# Designing a minibinder against phage shock protein A

The binder covers a largely helical surface of phage shock protein A from Desulfosarcina, where nonpolar side chains lie among lysines, arginines and glutamines.

Target sequence, possibly one domain of the protein: MTIMTRLLRLCKADVHGVMDQLEDKGLLLRQYLREMEASLDRKSRQLAGLTEREERLRSQMDRHAEEIKNIEPDLNLALEKEKDDIARMLIRRHRTLEATVRHLDEQLATLTREKTKLSEILSRQQLQFEALKTKADHYCQRSEDGCFEQSARDFPIAVYPAEASDEAIELELLRRKAAMQKGDTP

Starting binder, 69 residues in three helices: SDDDDDMEEFFKEFNEDFEKALKKNPEFIKKIAEESGLSEDEAIKAIMEENNKFLSDLHKIMKAFNKDQ

Backbone model:
């Protein structure tokens, strides 16, 4: 494994002097994470609003489409009965509804594109936020892993859990390499 | 942009502050070198390399997030 994992094990001892000098950087990083989260919350609410408006537009279109469907038999009957004033009223209503549906369909297409674009951005940013939060949490060493909280202070180098057998192998490799070099070391 | 410049300065200052803090703690460096089998110079270099890697990863994520704003 890495020298970082070995350093963590050796640093069960107190490292307060180094960590105290970096506390302000840790606070700023946490503040940045809060700002990212707030931005994601705003985008999520925007997406929910677009979804609600999309639903309302579809409901309006459905209602108008049903009314258009119902006008045809009434118009045929009015023509059959030679009720020209009623027929003219129904034709005017039919034309008005068709124009309204076309307008709503255009609005819906625009809204769906905006919704899709925002959804893609939000998905990417959520993954980026989770990645940053995970690295920042390892920096602080205050996660659910109680053994890291028992250490004096979080070491500023990011520490990722690794299997002990892998770490033991890497440590042994490092020792063997150092031993081979030692005959020439000043 | 101005945001990119501020972010680069933050990570530059972070790295500089870490190096200064590390060098003000010679007992820590000595312990690491003794336990790792490295010289003190090798221990410092290894610690700085790990910290730089961590900061570079953070910086890349922050840049990517800001591009989507």
């Amino acid at each position: 494994m890495t020298i970082m994992t070995r350093l963590l094990r050796l640093c069960k001892a107190d490292v307060h002097g180094v960590m105290d000098q970096l506390e302000d950087k840790g606070l700023l990083l946490r503040q940045y994470l809060r700002e990212m989260e707030a931005s994601l919350d705003r985008k999520s609410r925007q997406l929910a609003g677009l979804t609600e408006r999309e639903e309302r537009l579809r409901s309006q279109m459905d209602r108008h489409a049903e009314e258009i469907k119902n006008i045809e038999p009434d118009l045929n009957l009015a023509l059959e009965k030679e009720k020209d004033d009623i027929a003219r009223m129904l034709i005017r209503r039919h034309r008005t509804l068709e124009a309204t549906v076309r307008h709503l369909d255009e609005q819906l297409a625009t809204l769906t594109r905006e919704k899709t674009k925002l959804s893609e951005i939000l998905s990417r940013q959520q993954l980026q936020f989770e990645a940053l939060k995970t690295k920042a949490d390892h920096y602080c060493q205050r996660s659910e892993d109680g053994c890291f909280e028992q250490s004096a202070r979080d070491f500023p180098i990011a520490v990722y859990p690794a299997e002990a057998s892998d770490e033991a192998i890497e440590l042994e490799l490092l020792r063997r390499k150092a031993a081979m070099q030692k005959g020439d070391t000043p | 942009s101005d945001d990119d410049d501020d972010m680069e300065e933050f990570f530059k200052e972070f790295n500089e502050d870490f190096e200064k803090a590390l060098k003000k703690n010679p007992e820590f460096i000595k312990k690491i070198a003794e336990e790792s089998g490295l010289s003190e110079d090798e221990a410092i270099k290894a610690i700085m390399e790990e910290n730089n890697k961590f900061l570079s990863d953070l910086h890349k994520i922050m840049k990517a997030f800001n591009k989507d704003q």

All structures are models, and binding effects are computed from them rather than measured. Each variant is compared with the reference, the best design so far.

## F14Y + F18I + K24Y + F65I

Binder Phe14 and Phe18 both touch target Leu22, Lys24 grazes target Gln21, and Phe65 rests against target Met36 and Leu40. Carrying these substitutions, the binder is predicted to be greatly impaired in binding. No reliable pose emerges. Altering three interface phenylalanines may spoil the fit, but none can be singled out.

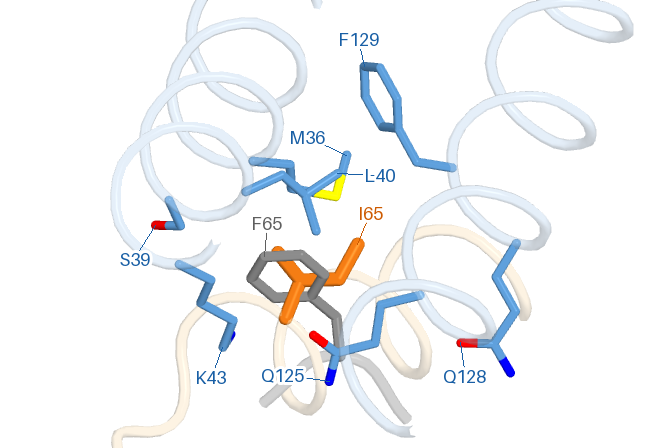
F65I near target Met36, Leu40 and Gln125, with the old side chain gray, the new one orange and target residues blue. Only one of the repeated predictions is pictured each time, with dashes for its possible hydrogen bonds; a bond that most other predictions lack is treated as absent in the text.

## M7D + S36D + F65S + Q69Y

Alongside Phe65, this variant changes binder Met7, Ser36 and Gln69, which only brush the target. The set is expected to lower affinity sharply. The model cannot place the binder with confidence, perhaps because serine leaves the nonpolar patch beneath Phe65 uncovered.

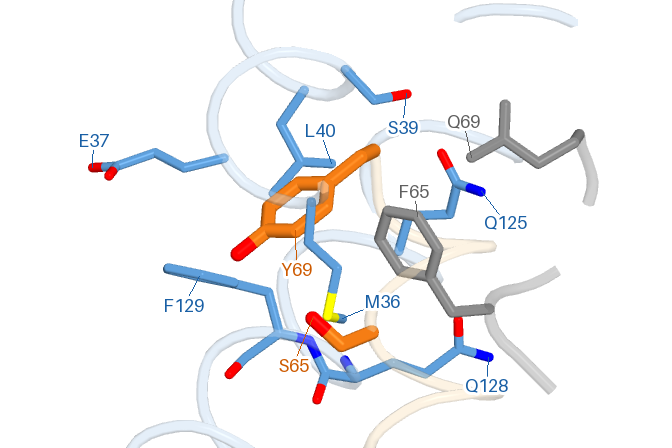
F65S and Q69Y laid onto the reference pose, near target Met36, Ser39 and Leu40.

## D68K

Binder Asp68, in helix 3, forms a salt bridge with target Arg124 and touches Ile121 and Gln125. Swap in D68K and the model gives a far weaker binder. No dependable pose remains; lysine probably turns attraction to Arg124 into repulsion.

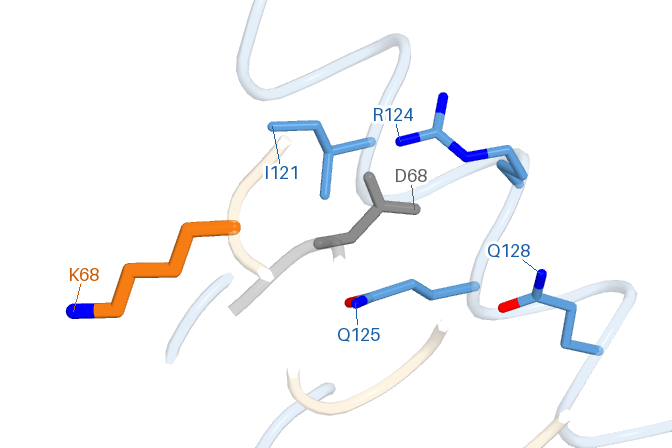
D68K beside target Ile121, Arg124 and Gln125.

## I61E

Binder Ile61 nestles among target Gln128, Ala131, Leu132 and Lys135. With I61E, predicted binding is severely impaired. The pose is uncertain, but burying a carboxylate against alanine and leucine likely costs more than nearby Lys135 can repay.

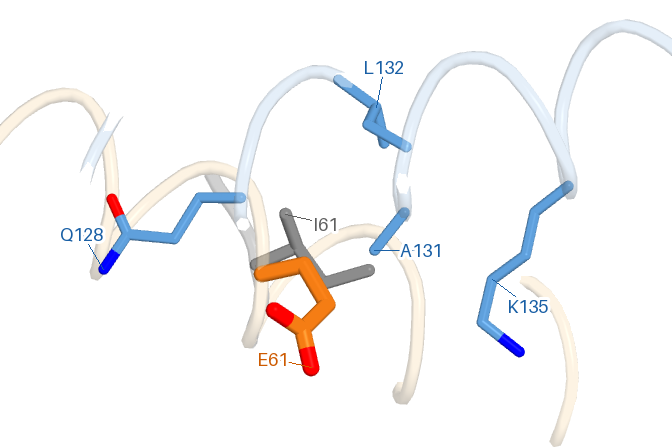
I61E laid onto the reference pose, among target Gln128, Ala131, Leu132 and Lys135.

## E35D

Binder Glu35, in helix 2, leans on target Leu10. E35D is expected to lower affinity. The pose shifts and Asp35 has no lasting contact, suggesting that it loses glutamate's reach without gaining anything in exchange.

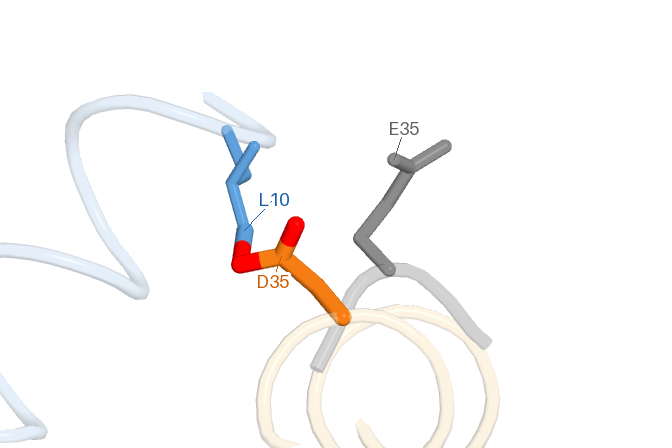
E35D near target Leu10.

## N25R

Binder Asn25, in the loop after helix 1, touches target Val18. Swap in N25R and the prediction is a stronger binder. Arginine keeps that contact and hydrogen-bonds to the backbone of target Gly17, probably thanks to its length. The pose shifts, bringing binder Phe18 against target Met19, Phe28 against Val18 and Glu35 against Leu7. This variant becomes the reference.

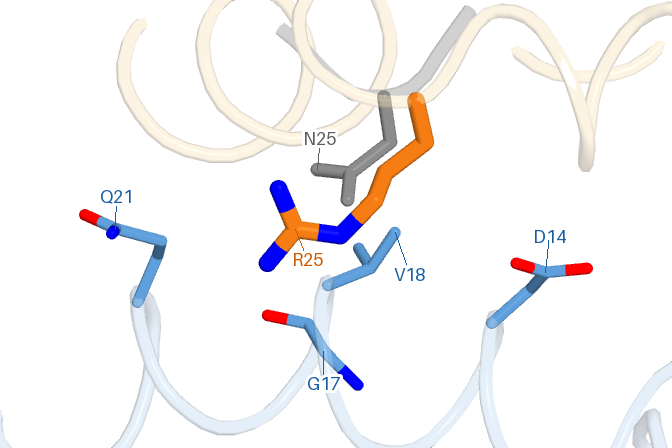
N25R near target Asp14, Gly17, Val18 and Gln21.

## E13R

Binder Glu13, in helix 1, only skims target Lys25. Carrying E13R, the binder is greatly impaired in modelled binding. Arginine also just skims Lys25, while binder Ala21 and Phe28 lose target Val18, and binder Lys31 loses a salt bridge to target Asp14. Repulsion from Lys25 may contribute, but the local contacts do not explain so large an effect.

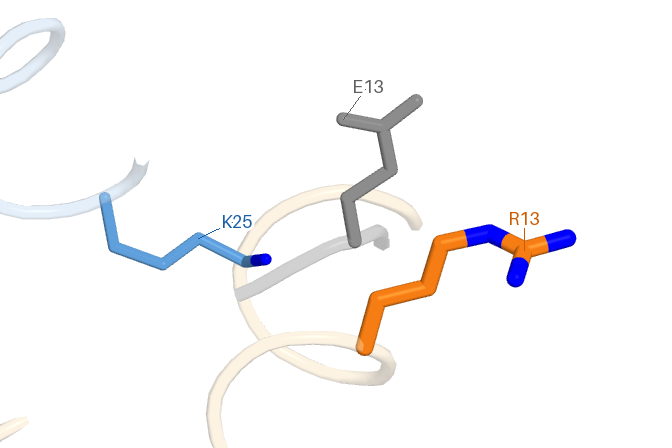
E13R beside target Lys25.

## F10Y + A21V + F28L + F65L

Binder Phe10 lies against target Lys25 and Leu28, Ala21 and Phe28 share target Val18, and Phe65 covers Met36 and Leu40. These substitutions are expected to reduce affinity greatly. No trustworthy pose is found. Each looks conservative, but their changes in shape may add up.

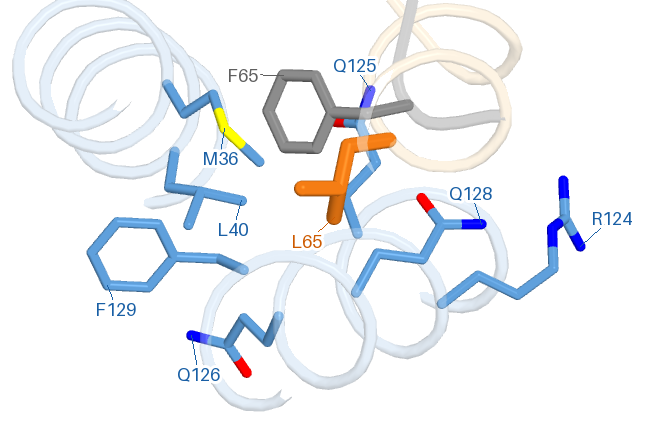
F65L laid onto the reference pose, near target Met36, Leu40 and Gln125.

## F65Y

Binder Phe65 contacts target Met36, Ser39, Leu40 and Gln125. Swap in F65Y and the binder is predicted to end up much weaker. Tyrosine hydrogen-bonds to target Ser39 and the Met36 backbone, yet binder Ala21 and Glu35 lose their distant contacts with target Val18 and Leu7. Accommodating the hydroxyl may disturb the overall fit, so added hydrogen bonds need not help.

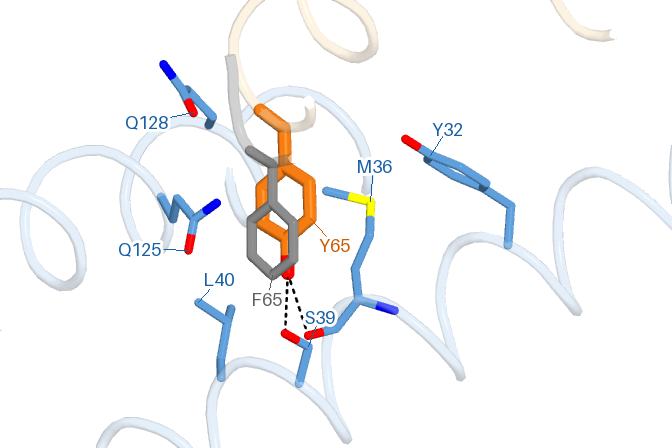
F65Y among target Met36, Ser39, Leu40 and Gln125.

## F54M

Binder Phe54, in helix 3, sits against target Lys135 and Tyr139. With F54M, predicted binding is essentially unchanged. Methionine keeps only Tyr139, but binder Asn51, Leu55 and Leu58 now reach that tyrosine too, which may compensate. The reference keeps Phe54.

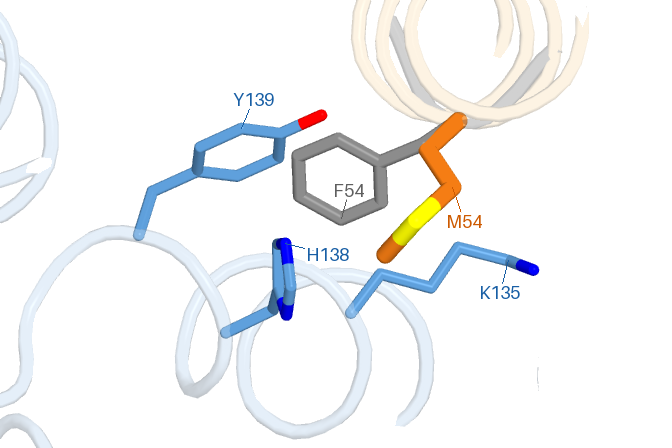
F54M near target Lys135, His138 and Tyr139, with the old binder laid onto the new pose.

## F10L + S36A + E50R + D68E

Binder Phe10 touches target Lys25 and Leu28, and Asp68 pairs with Arg124; Ser36 and Glu50 have no stable partners. The combination is expected to lower affinity steeply. The binder's placement is unresolved. A smaller side chain at 10 or a longer acid at 68 could be responsible, but neither is isolated.

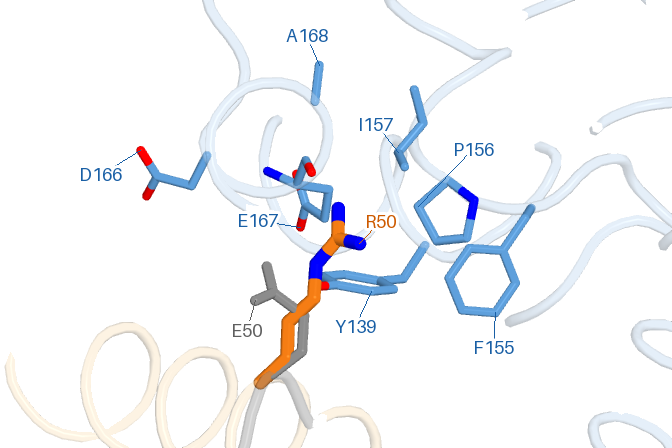
E50R laid onto the reference pose, near target Tyr139, Phe155 and Asp166.

## S1G + E50Y + K53G + D68G

Of binder Ser1, Glu50, Lys53 and Asp68, only the last steadily engages the target, notably at Arg124. Swap these in and the computed result is a weaker binder. Tyr50 reaches target Leu8 and Gly68 makes a backbone hydrogen bond to Gln125, but the salt bridge is gone. That loss, or glycines loosening helix 3, may outweigh the gains.

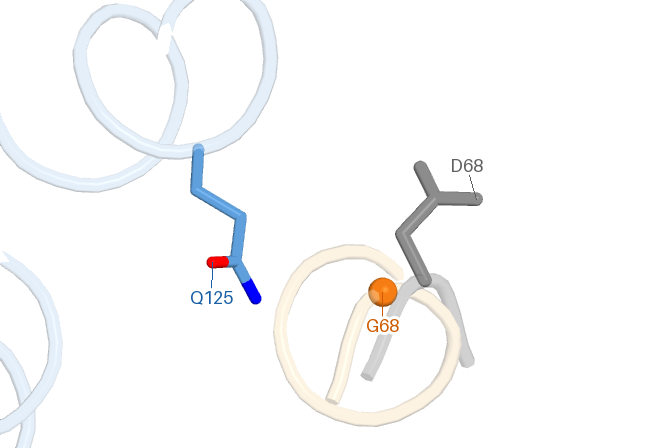
D68G beside target Gln125, with the old binder laid onto the new pose.

## E13R + A21G + L58Q + I61L

Binder Glu13 grazes target Lys25, Ala21 touches Val18 and Gln21, and Leu58 and Ile61 share Leu132 and Lys135. Carrying these substitutions, the binder is predicted to be heavily impaired. No convincing pose forms. E13R was costly alone, so the others cannot be judged.

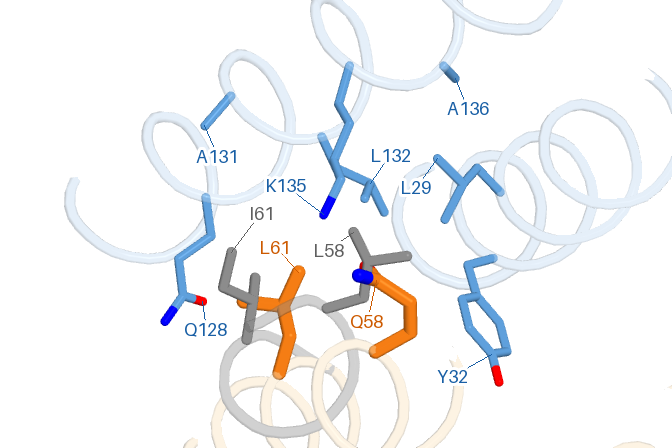
L58Q and I61L near target Leu29, Leu132 and Lys135.

## R25G + S36W + L38F + L58W

Binder Arg25 bonds to the target's Gly17 backbone and Leu58 touches Leu132 and Lys135, while Ser36 and Leu38 lack steady contacts. This set is expected to cut affinity sharply. Its pose is unreliable. Glycine removes the helpful arginine, and tryptophan may crowd position 58.

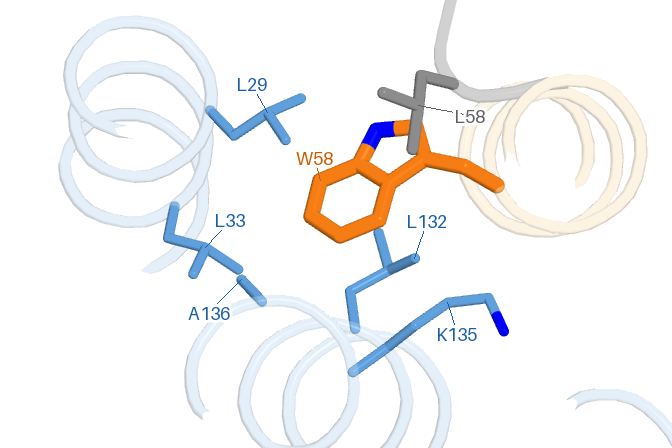
L58W near target Leu29, Leu132 and Ala136.

## F18L + A46Q + K53Y + F65S

Binder Phe18 contacts target Val18, Met19 and Leu22, and Phe65 covers Met36 and Leu40; Ala46 and Lys53 have no regular partners. Swap these in and the model yields a far weaker binder. It finds no settled pose, plausibly because aromatic contacts are lost at both ends of the interface.

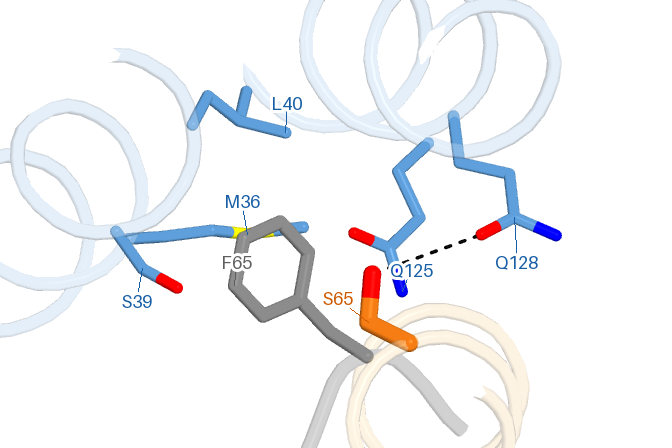
F65S near target Met36, Leu40 and Gln125.

## L22I + F28L + E35N + D68I

Binder Leu22 brushes target Val18, Phe28 lies across Cys11, Asp14, Val15 and Val18, Glu35 touches Leu7, and Asp68 pairs with Arg124. With these substitutions, predicted binding is greatly impaired. The pose is again doubtful. Losing the ring and the salt bridge may both contribute.

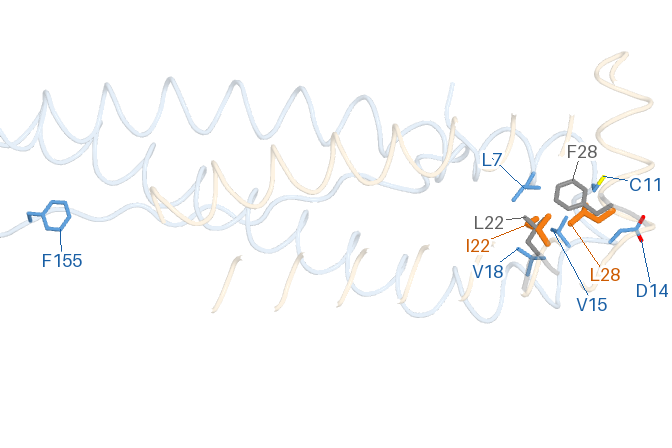
F28L and L22I near target Cys11, Val15 and Val18.

## E35G + E50K + F54M + L58M

Binder Glu35 touches target Leu7, Glu50 has no steady partner, Phe54 meets Lys135 and Tyr139, and Leu58 meets Leu132 and Lys135. Together these substitutions are expected to raise affinity, and the variant becomes the reference.

The pose shifts. Gly35 makes a backbone-to-backbone hydrogen bond with target Ala158, and Lys50 touches Phe155 and bonds to the Asp154 backbone. Met54 adds target His138, while Met58 extends to Leu29, Ala136 and Tyr139. Binder Phe18 and Ala21 leave target Val18 and now lie against Phe148. Flexible methionines may suit this arrangement, but F54M alone was neutral and no single substitution can take the credit.

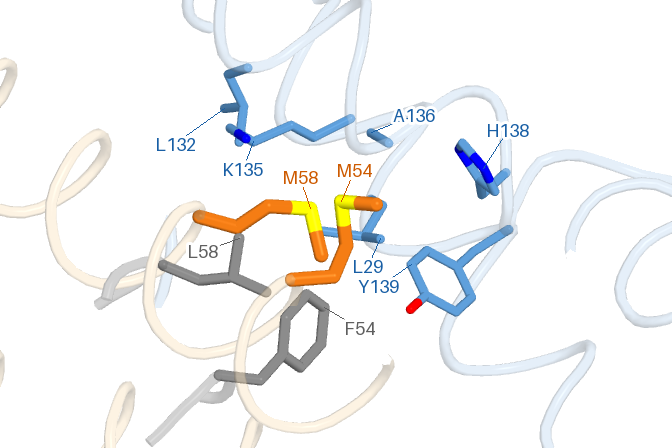
L58M and F54M among target Leu29, Leu132, Lys135, His138 and Tyr139.

## The resulting design

The best design carries N25R + E35G + E50K + F54M + L58M. Its interface is confidently modelled, and it is predicted to bind far better than the starting design.

Final sequence: SDDDDDMEEFFKEFNEDFEKALKKRPEFIKKIAEGSGLSEDEAIKAIMEKNNKMLSDMHKIMKAFNKDQ

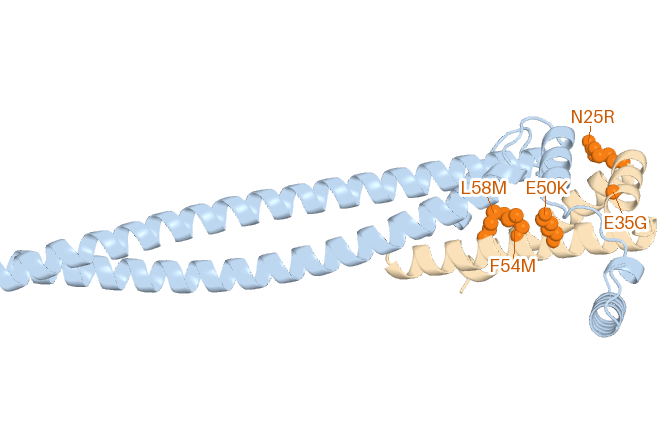
The final complex, with the target pale blue, the binder pale orange and side chains that differ from the start as orange spheres.

## What this target wants

The predictions favor a nonpolar face on binder helix 3: Phe65 over target Met36 and Leu40, Ile61 against Ala131 and Leu132, and methionines at 54 and 58 around Tyr139, although phenylalanine also serves at 54. An aspartate at 68 complements target Arg124.

On the other helices, the favored design keeps Phe10 and Phe14 near target Lys25, and Phe18 and Phe28 against Phe148, though none was tested alone. Arginine is favored at 25, where it finally forms salt bridges with target Glu144 and Asp145. Gly35 and Lys50 engage target backbone, but are supported only as part of a combination.

The predictions advise against positive charge at binder positions 13 and 68, an acid at 61, tyrosine at 65, aspartate at 35, and changing several interface phenylalanines at once.